# Designing a minibinder against a metal dependent phosphohydrolase

The target is a metal dependent phosphohydrolase from Selenomonadales.

Target sequence: MRQISLNDVIPGMTLARHLLNKKGQVLLASGVTLTEEYLDKLRALDVNALFIRDNRYADIKIPEYLSLETQQRALAILSTTMEKVNRGENFAMDPICSLASDIVEELILQPSVAIQLTGIATHDDYTLAHSLNCAIYTALLARFCNFSILQIKEITCGALLHDLGKIEVDKEIINKPDRLTEQEFGIIKQHPESGFHLLVNKRWEISSLVAHMAWQHHEKVDGTGYPRGLQGEEILNYARLLTITDVYEAITGHRPYRKAMEPDEAYNIIASGLGTSFDETYGRVFLSKIATYMPGMEVLLNTGDLAVVVSIPGSSPQRPVIRLISYPDGSPYMPTRDLRLADNPQILISKIQNRKE

Starting binder sequence: SKYEEAFLRMIIDMLESGKAEAVHIFEQVDEFLDLWHESLSKENVDQINEAVFRVLREDSPETRRALAEVLKKVLREVAAR

Predicted structure:
């Protein structure tokens, strides 16, 4: 599957991932053939990008981390929570903690997993998808870093809610546009602290470490972060995981104002920040688990052969299993052959076919 | 708005001070766009994104200066409204 701009979608392409609204309702189901009428509706809704599958490779399984039911429930719970916070109303932790537990349990059931694009997006509130995607990535990273299942559930809960304070900051900006001072300018940087205060009031329902994740997720290990300028291990280990995944999702996730960056480019950005922005140990684990290619992608090999990505080995996510499709002269492989790139180090992927770069 | 101009000035000051890491600059640019991308032309939004991604890919005085010049151009346009 590939994430492509809506402007590049051609009628007849197949949707690879469900398109959900902020209430968790399915607007377009995975597997739907995109018509011009559907594309017109998506343009009217300001949808910027879709995940597309190639029907020529319909036998290639495109795995999902979460069931559709869990995705729908996650968006609905997060949306309701954000709305209550926006109205100044109290919210219950039990639905969020139960959701975090279910997410972790669905992820644990996957025996060979890499960090792949989730494909979870909403057309009308990308901040909900951001929170859910961060929760998935952070849970996986915590698993790879050998945190206990109880810790992973706490980490997942904190990742789901880490940006809760943005609602309070956005309200200040909207409701008080004429009160600009140097101190009010600092309000934009206060969302970690606002999130902490919202969550610390829940300390009788959940570990205070969850509130500290919200406070610290913009701290940088070299002390150049905010709001406090914490350094190294002064930053909670839970937050040092989230710092990495928050940036990764921000770069690779859907935004109405920005085309998502490809995972191979995001890899390089995370790598350049090890030991400065990011915890070096957790960052190296994260980088070792990123899948730079998705199942169903067409790729050109350094041999000149055309291939398609079949599957992502958890032990070598950057060295996928590929299927040879055609020779350099364009003649087809008959029959096709599957090849483990992990076992063939001299064979390299030279480019992603159909990538606009 | 006053916040839009103040936020742009803050990011420009971060770039020119040399103190902030590229990821921190990206986070501030991303937050600025999250809040105000609808008030900007598509061209300006695309130029800001392209310039900040260049800083992320290769942090150098040249890439930082290029981002600062895009932000200064946008700031002049916002201030002129």
């Amino acid at each position: 599957m590939r994430q492509i701009s809506l402007n590049d979608v051609i009628p007849g392409m197949t949707l690879a991932r469900h398109l959900l609204n902020k209430k968790g309702q399915v607007l377009l189901a995975s597997g739907v053939t995109l018509t011009e009428e559907y594309l017109d509706k998506l343009r009217a809704l300001d949808v910027n990008a879709l995940f597309i599958r190639d029907n020529r490779y319909a036998d290639i399984k495109i795995p999902e981390y979460l069931s559709l039911e869990t995705q729908q429930r996650a968006l609905a719970i997060l949306s309701t929570t954000m709305e209550k916070v926006n109205r100044g109303e109290n919210f219950a932790m039990d639905p969020i903690c139960s959701l975090a537990s279910d997410i972790v349990e669905e992820l644990i059931l996957q025996p060979s997993v890499a960090i792949q694009l989730t494909g979870i997006a909403t057309h009308d509130d990308y901040t909900l998808a951001h929170s859910l995607n961060c929760a998935i990535y952070t849970a996986l990273l915590a698993r790879f870093c050998n945190f206990s299942i109880l810790q992973i559930k706490e980490i997942t809960c904190g990742a789901l809610l880490h940006d809760l304070g943005k609602i309070e900051v956005d309200k200040e900006i909207i409701n008080k546009p004429d009160r600009l001072t140097e101190q009010e300018f600092g309000i934009i940087k206060q969302h970690p602290e606002s999130g902490f205060h919202l969550l610390v009031n829940k300390r009788w329902e959940i570990s205070s470490l969850v509130a500290h994740m919200a406070w610290q997720h913009h701290e940088k290990v070299d002390g150049t972060g905010y709001p406090r300028g914490l350094q190294g291990e002064e930053i909670l280990n839970y937050a040092r995981l989230l710092t990495i995944t928050d940036v990764y999702e921000a770069i690779t996730g859907h935004r109405p104002y920005r085309k998502a960056m490809e995972p191979d480019e995001a890899y390089n950005i995370i790598a350049s920040g090890l030991g400065t922005s990011f915890d070096e140990t957790y960052g190296r684990v994260f980088l070792s688990k990123i899948a730079t290619y998705m199942p169903g992608m067409e790729v050109l090999l350094n041999t000149g052969d055309l291939a398609v990505v079949v599957s992502i080995p958890g032990s070598s996510p950057q060295r996928p299993v590929i299927r040879l499709i055609s020779y350099p002269d364009g003649s087809p492989y008959m029959p096709t052959r599957d090849l483990r790139l992990a076992d063939n180090p001299q064979i390299l992927i030279s480019k992603i076919q159909n990538r606009k770069e | 708005s006053k916040y839009e101009e103040a936020f742009l000035r803050m990011i420009i000051d971060m770039l020119e001070s040399g103190k902030a890491e590229a990821v921190h600059i990206f986070e501030q640019v991303d937050e600025f766009l999250d809040l105000w991308h609808e008030s900007l032309s598509k061209e300006n939004v695309d130029q800001i994104n392209e310039a900040v991604f260049r800083v992320l890919r290769e942090d150098s005085p040249e890439t930082r200066r290029a981002l600062a010049e895009v932000l200064k151009k946008v700031l002049r346009e916002v201030a002129a409204r």

All structures and outcomes here are computed predictions, untested by experiment.

## The binding face of helix 2

Step 1. Is predicted binding worse or better with Glu27Phe, in the binder's helix 2?

Result: Worse, so the starting design remains the baseline. Glu27 hydrogen-bonds to target His218 and forms a salt bridge with target Lys220, although it lies near the target's negative Asp246. Phenylalanine packs against target His218, Asp246, Val247 and Ala250, but that apparently cannot replace the polar bonds.

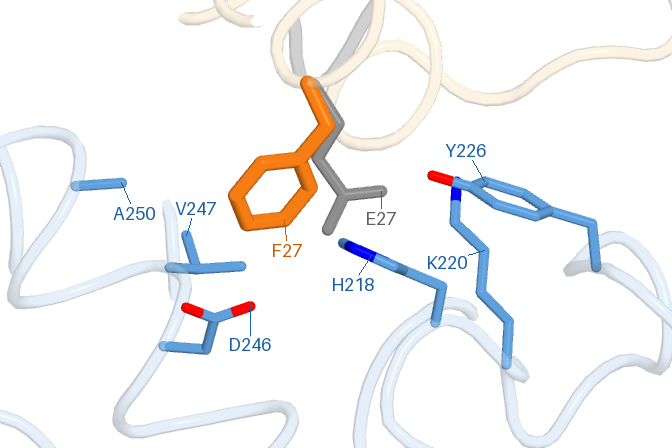
Glu27Phe near target His218, Lys220 and Asp246, with the old side chain gray, the new one orange and target residues blue. The close-ups each come from a single predicted structure, whose polar contacts are dashed; only those that persist from model to model count as bonds in the text.

Step 2. Would one expect the Glu31Ser variant to bind less well than the baseline?

Result: No, comparable binding is expected, and the substitution is not kept. Glu31, one turn further along helix 2, only grazes target Ile188, His191 and Tyr226, and serine makes no lasting contact. There seems little to lose here.

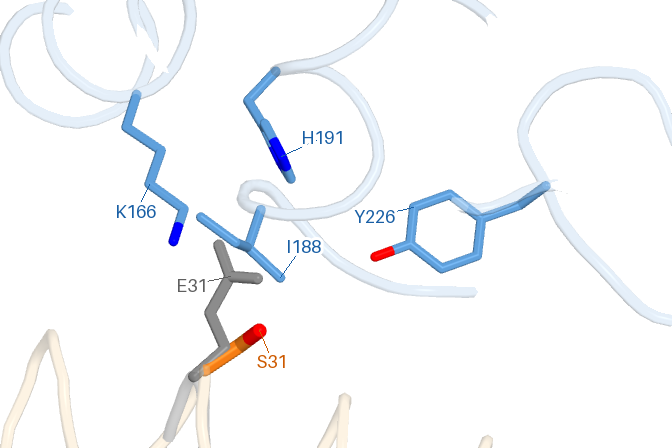
Glu31Ser near target Ile188, His191 and Tyr226.

Step 3. Does His37Tyr, further along the same helix, gain or lose affinity?

Result: It gains predicted affinity and becomes the baseline. Both rings rest against Pro256 and Tyr257 in a target loop, so the contacts alone do not explain the gain. The larger tyrosine ring may cover these residues more fully.

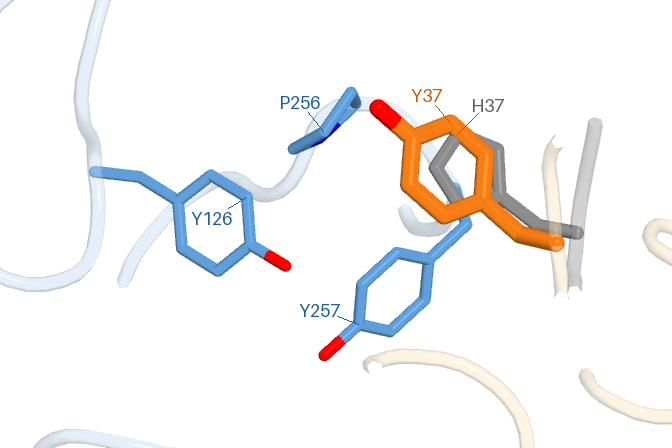
His37Tyr beside target Tyr126, Pro256 and Tyr257.

## Helix 2 and its flanking helices

Step 4. Suppose Tyr3Lys, Glu27Lys, Asp34Ile and Val45Glu are introduced across the three helices. Is binding predicted to drop?

Result: Yes, it is predicted to drop sharply, and the baseline stays. Lys27 pairs with target Asp246 but gives up the bonds to target His218 and Lys220. Ile34 cannot keep aspartate's hydrogen bond to target Tyr126. Lys3 bonds to the target backbone but loses tyrosine's packing against Ile173 and Pro177 there, while Glu45 still touches target Tyr257. Several losses may add up.

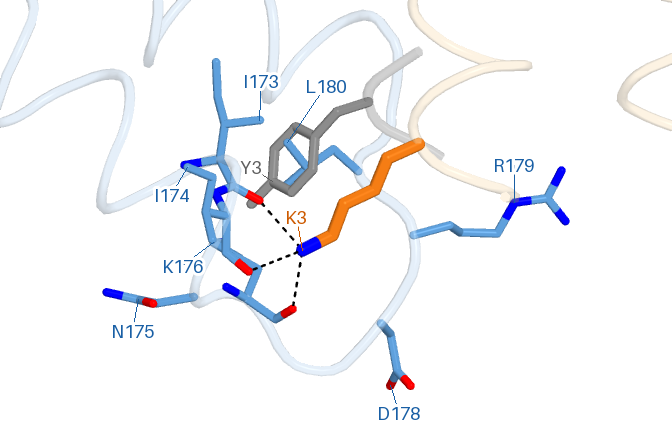
Tyr3Lys beside target Ile173, Lys176 and Leu180.

Step 5. Is a variant with Lys2Glu in helix 1 and Val23Arg in helix 2 worth pursuing for binding?

Result: No, it is predicted to bind far worse and is set aside. It cannot be placed reliably on the target, so only the old contacts offer clues. Val23 nestles against target Val247, Ser277 and Phe278, where a long, charged arginine may fit poorly. Lys2 lies near target Asp178, which could repel glutamate.

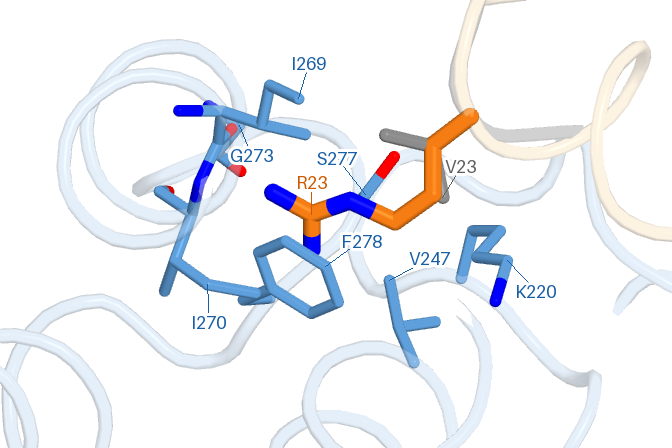
Val23Arg, overlaid on the baseline pose, near target Val247, Ser277 and Phe278.

Step 6. Is modelled binding worse or better with Tyr37Asn?

Result: Worse, so Tyr37 stays. Asparagine still touches target Tyr257 but loses target Pro256, and the binder's Tyr3 also shifts its contacts. Histidine and tyrosine both reach that proline, which suggests that a ring suits this position.

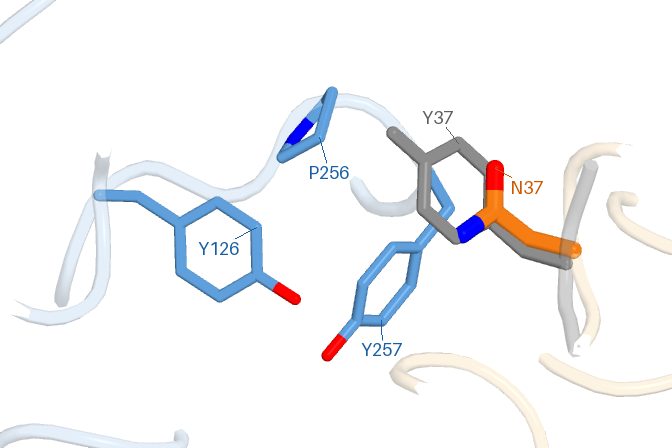
Tyr37Asn beside target Pro256 and Tyr257.

Step 7. Would one expect weaker binding from Met10Tyr, Val23Lys, Phe26Leu and Leu56Met together?

Result: Yes, much weaker binding is expected, and none is kept. In helix 2, Lys23 gains a salt bridge to target Asp246 but leaves target Ser277 and Phe278, while binder Glu27 loses its own salt bridge. Phe26 lies against target Ala250, Ile251 and Arg258, whereas leucine only brushes the first two. On the flanking helices, Tyr10 gains contact with target Phe185 and Met56 retains target Ile269. The helix 2 losses plausibly outweigh the gains.

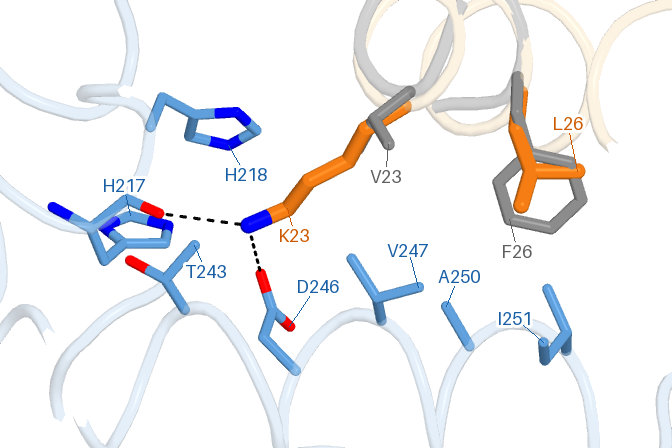
Val23Lys and Phe26Leu near target Asp246, Ala250 and Ile251, with the old binder overlaid on the new pose.

## Around the target's Ile173 and Tyr257

Step 8. Does pairing Trp36Tyr in helix 2 with Arg57Leu in helix 3 gain or lose affinity?

Result: The pair gains computed affinity, and both substitutions enter the baseline. Leu57 trades a salt bridge with target Glu265 for nonpolar contact with target Ile269. Tyr36 touches target Ile173 more lightly than tryptophan does, and the contacts of binder helix 1 shift. These exchanges do not clearly explain the gain, and neither substitution can be credited alone.

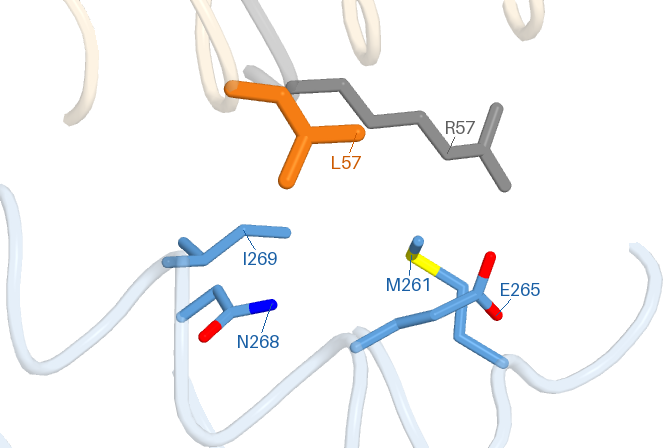
Arg57Leu near target Glu265 and Ile269.

Step 9. Is the helix 2 variant with Glu31Ser and Leu33Arg worth pursuing?

Result: No, its predicted binding is far worse, with no dependable bound position, and the baseline holds. Leu33 normally lies against target Tyr257, while Glu31 scarcely meets the target. Because Glu31Ser alone is neutral in step 2, on an earlier baseline, the likelier cause is the charged arginine replacing a nonpolar contact.

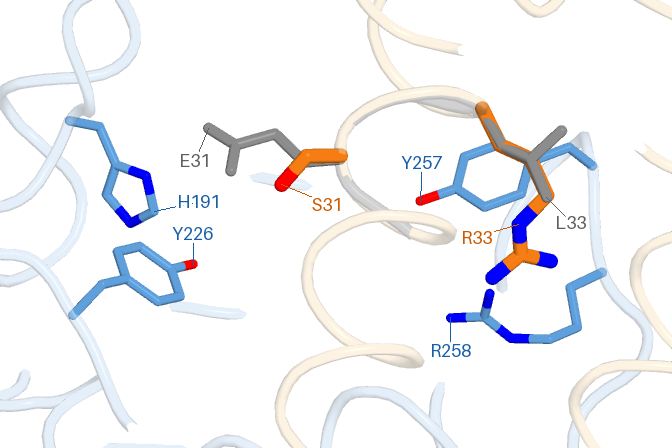
Leu33Arg and Glu31Ser, overlaid on the baseline pose, near target Tyr226, Tyr257 and Arg258.

Step 10. Is predicted binding worse or better with Lys19Asn in a loop and Asn49Tyr in helix 3?

Result: Far worse, and both are discarded. Position 19 has little target contact in either form. Asn49 hydrogen-bonds to the backbone of target Tyr257, whereas tyrosine packs there without that bond. Binder Phe26 and Asp30 also lose packing against this target loop, so the bulky ring may disturb the surrounding fit.

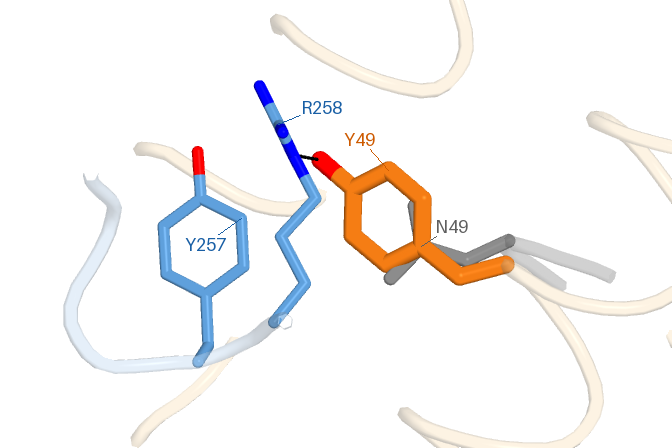
Asn49Tyr beside target Tyr257 and Arg258.

Step 11. Would one expect Tyr3Asn with Tyr37Arg to bind less well than the baseline?

Result: Yes, weaker binding is expected, so both tyrosines stay. Asn3 keeps contact with target Leu180 but swaps packing against target Ile173 for a backbone hydrogen bond. Arg37, like asparagine earlier, touches target Tyr257 and misses Pro256. Losing either ring could account for the decline.

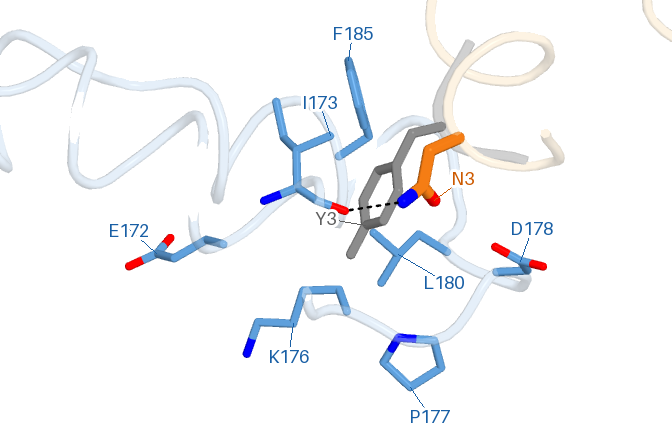
Tyr3Asn near target Ile173 and Leu180.

Step 12. Does combining Asp30Thr, Leu33Gln, Leu35Pro and Phe53Met gain or lose affinity?

Result: It loses a great deal of predicted affinity and is dropped. The modelled complex is too uncertain to show new contacts. In the baseline, Asp30 bonds to target Tyr257 and Arg258, Leu33 touches the same tyrosine, Leu35 meets target Ile173, and Phe53 lies against target Arg258 and Met261. All these contacts are at risk, and proline may also distort helix 2.

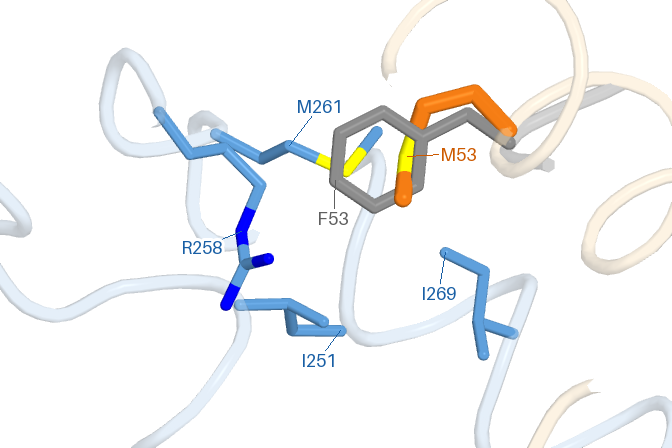
Phe53Met, overlaid on the baseline pose, near target Ile251, Arg258 and Met261.

## Toward the edges of the interface

Step 13. Suppose Lys2Arg, Val23Ala, Leu35Ala and Val45Leu are introduced. Is binding predicted to drop?

Result: Yes, a large drop is predicted, and the baseline is unchanged. Arg2 adds contacts at target Asp178 and Arg179, and Leu45 still meets target Tyr257. However, Ala23 keeps only target Phe278 among valine's partners, and Ala35 no longer reaches target Ile173. Binder His24 also loses its hydrogen bond to target Thr224. Trimming the nonpolar side chains probably costs more than the new contacts supply.

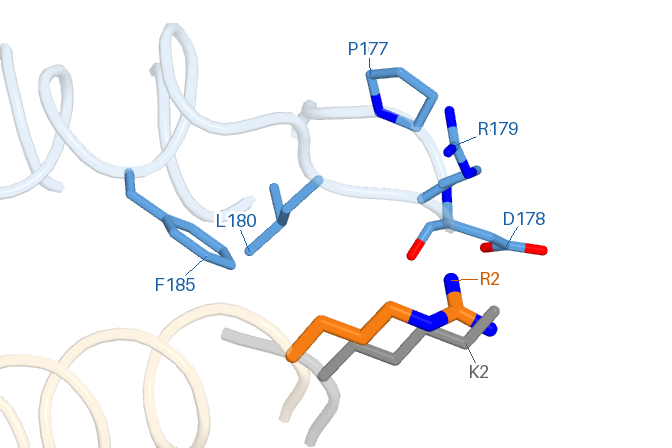
Lys2Arg beside target Asp178 and Arg179.

Step 14. Is a variant with Glu21Asn, His24Arg, Phe53Trp and Leu57Arg worth pursuing?

Result: Yes, it is predicted to bind better and becomes the baseline. Asn21, in the loop before helix 2, keeps a hydrogen bond to target Ser277 and adds one to target Thr224. Arg24 extends histidine's backbone bonding from target Thr224 to Gly225 as well, and binder Glu31 now bonds to target Tyr226. The larger Trp53 adds target Ile251 to its packing, while Arg57 leaves target Ile269 and restores the salt bridge to Glu265. Both bonding and packing may help, but their shares cannot be separated.

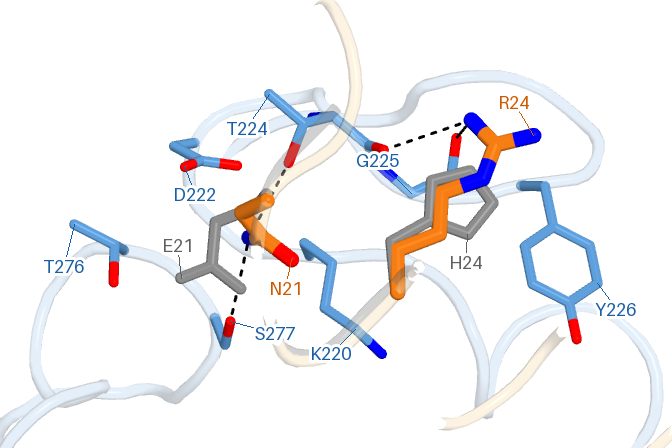
His24Arg and Glu21Asn near target Thr224, Gly225, Tyr226 and Ser277.

## The whole interface

The step 14 design is the best overall, with far better predicted binding than the start and a confidently modelled interface. It carries Glu21Asn, His24Arg, Trp36Tyr, His37Tyr and Phe53Trp.

Final binder sequence: SKYEEAFLRMIIDMLESGKANAVRIFEQVDEFLDLYYESLSKENVDQINEAVWRVLREDSPETRRALAEVLKKVLREVAAR

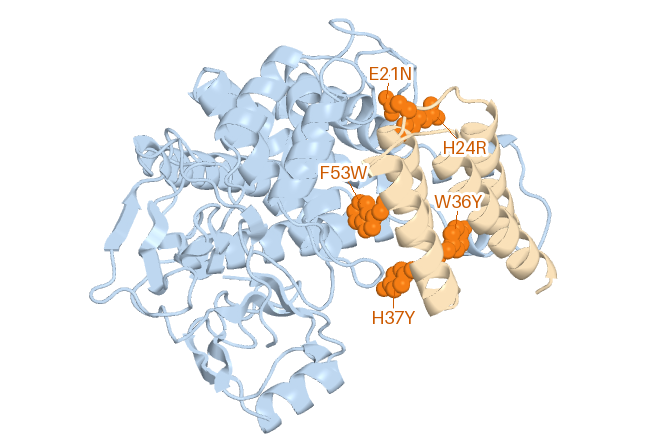
The final complex, with the target pale blue, the binder pale orange and side chains that differ from the start as orange spheres.

The predictions favor an interface carried by the binder's helix 2. Single substitutions give the clearest lessons: glutamate at 27 for target His218 and Lys220, and tyrosine at 37 for target Pro256 and Tyr257.

Combined substitutions suggest, less firmly, nonpolar binder side chains at 23, 33 and 35, aromatic rings at 26 and 53, and hydrogen bonding from Asn21, Arg24, Asp30, Asp34 and Asn49. Both leucine and arginine at 57 appear in variants with improved predictions.

The predictions disfavor variants that put long, positive side chains at 23 or 33, remove the ring at 37, add bulk at 49 or place proline in helix 2. Above all, they favor adding contacts while preserving those around target His218, Lys220 and Tyr257.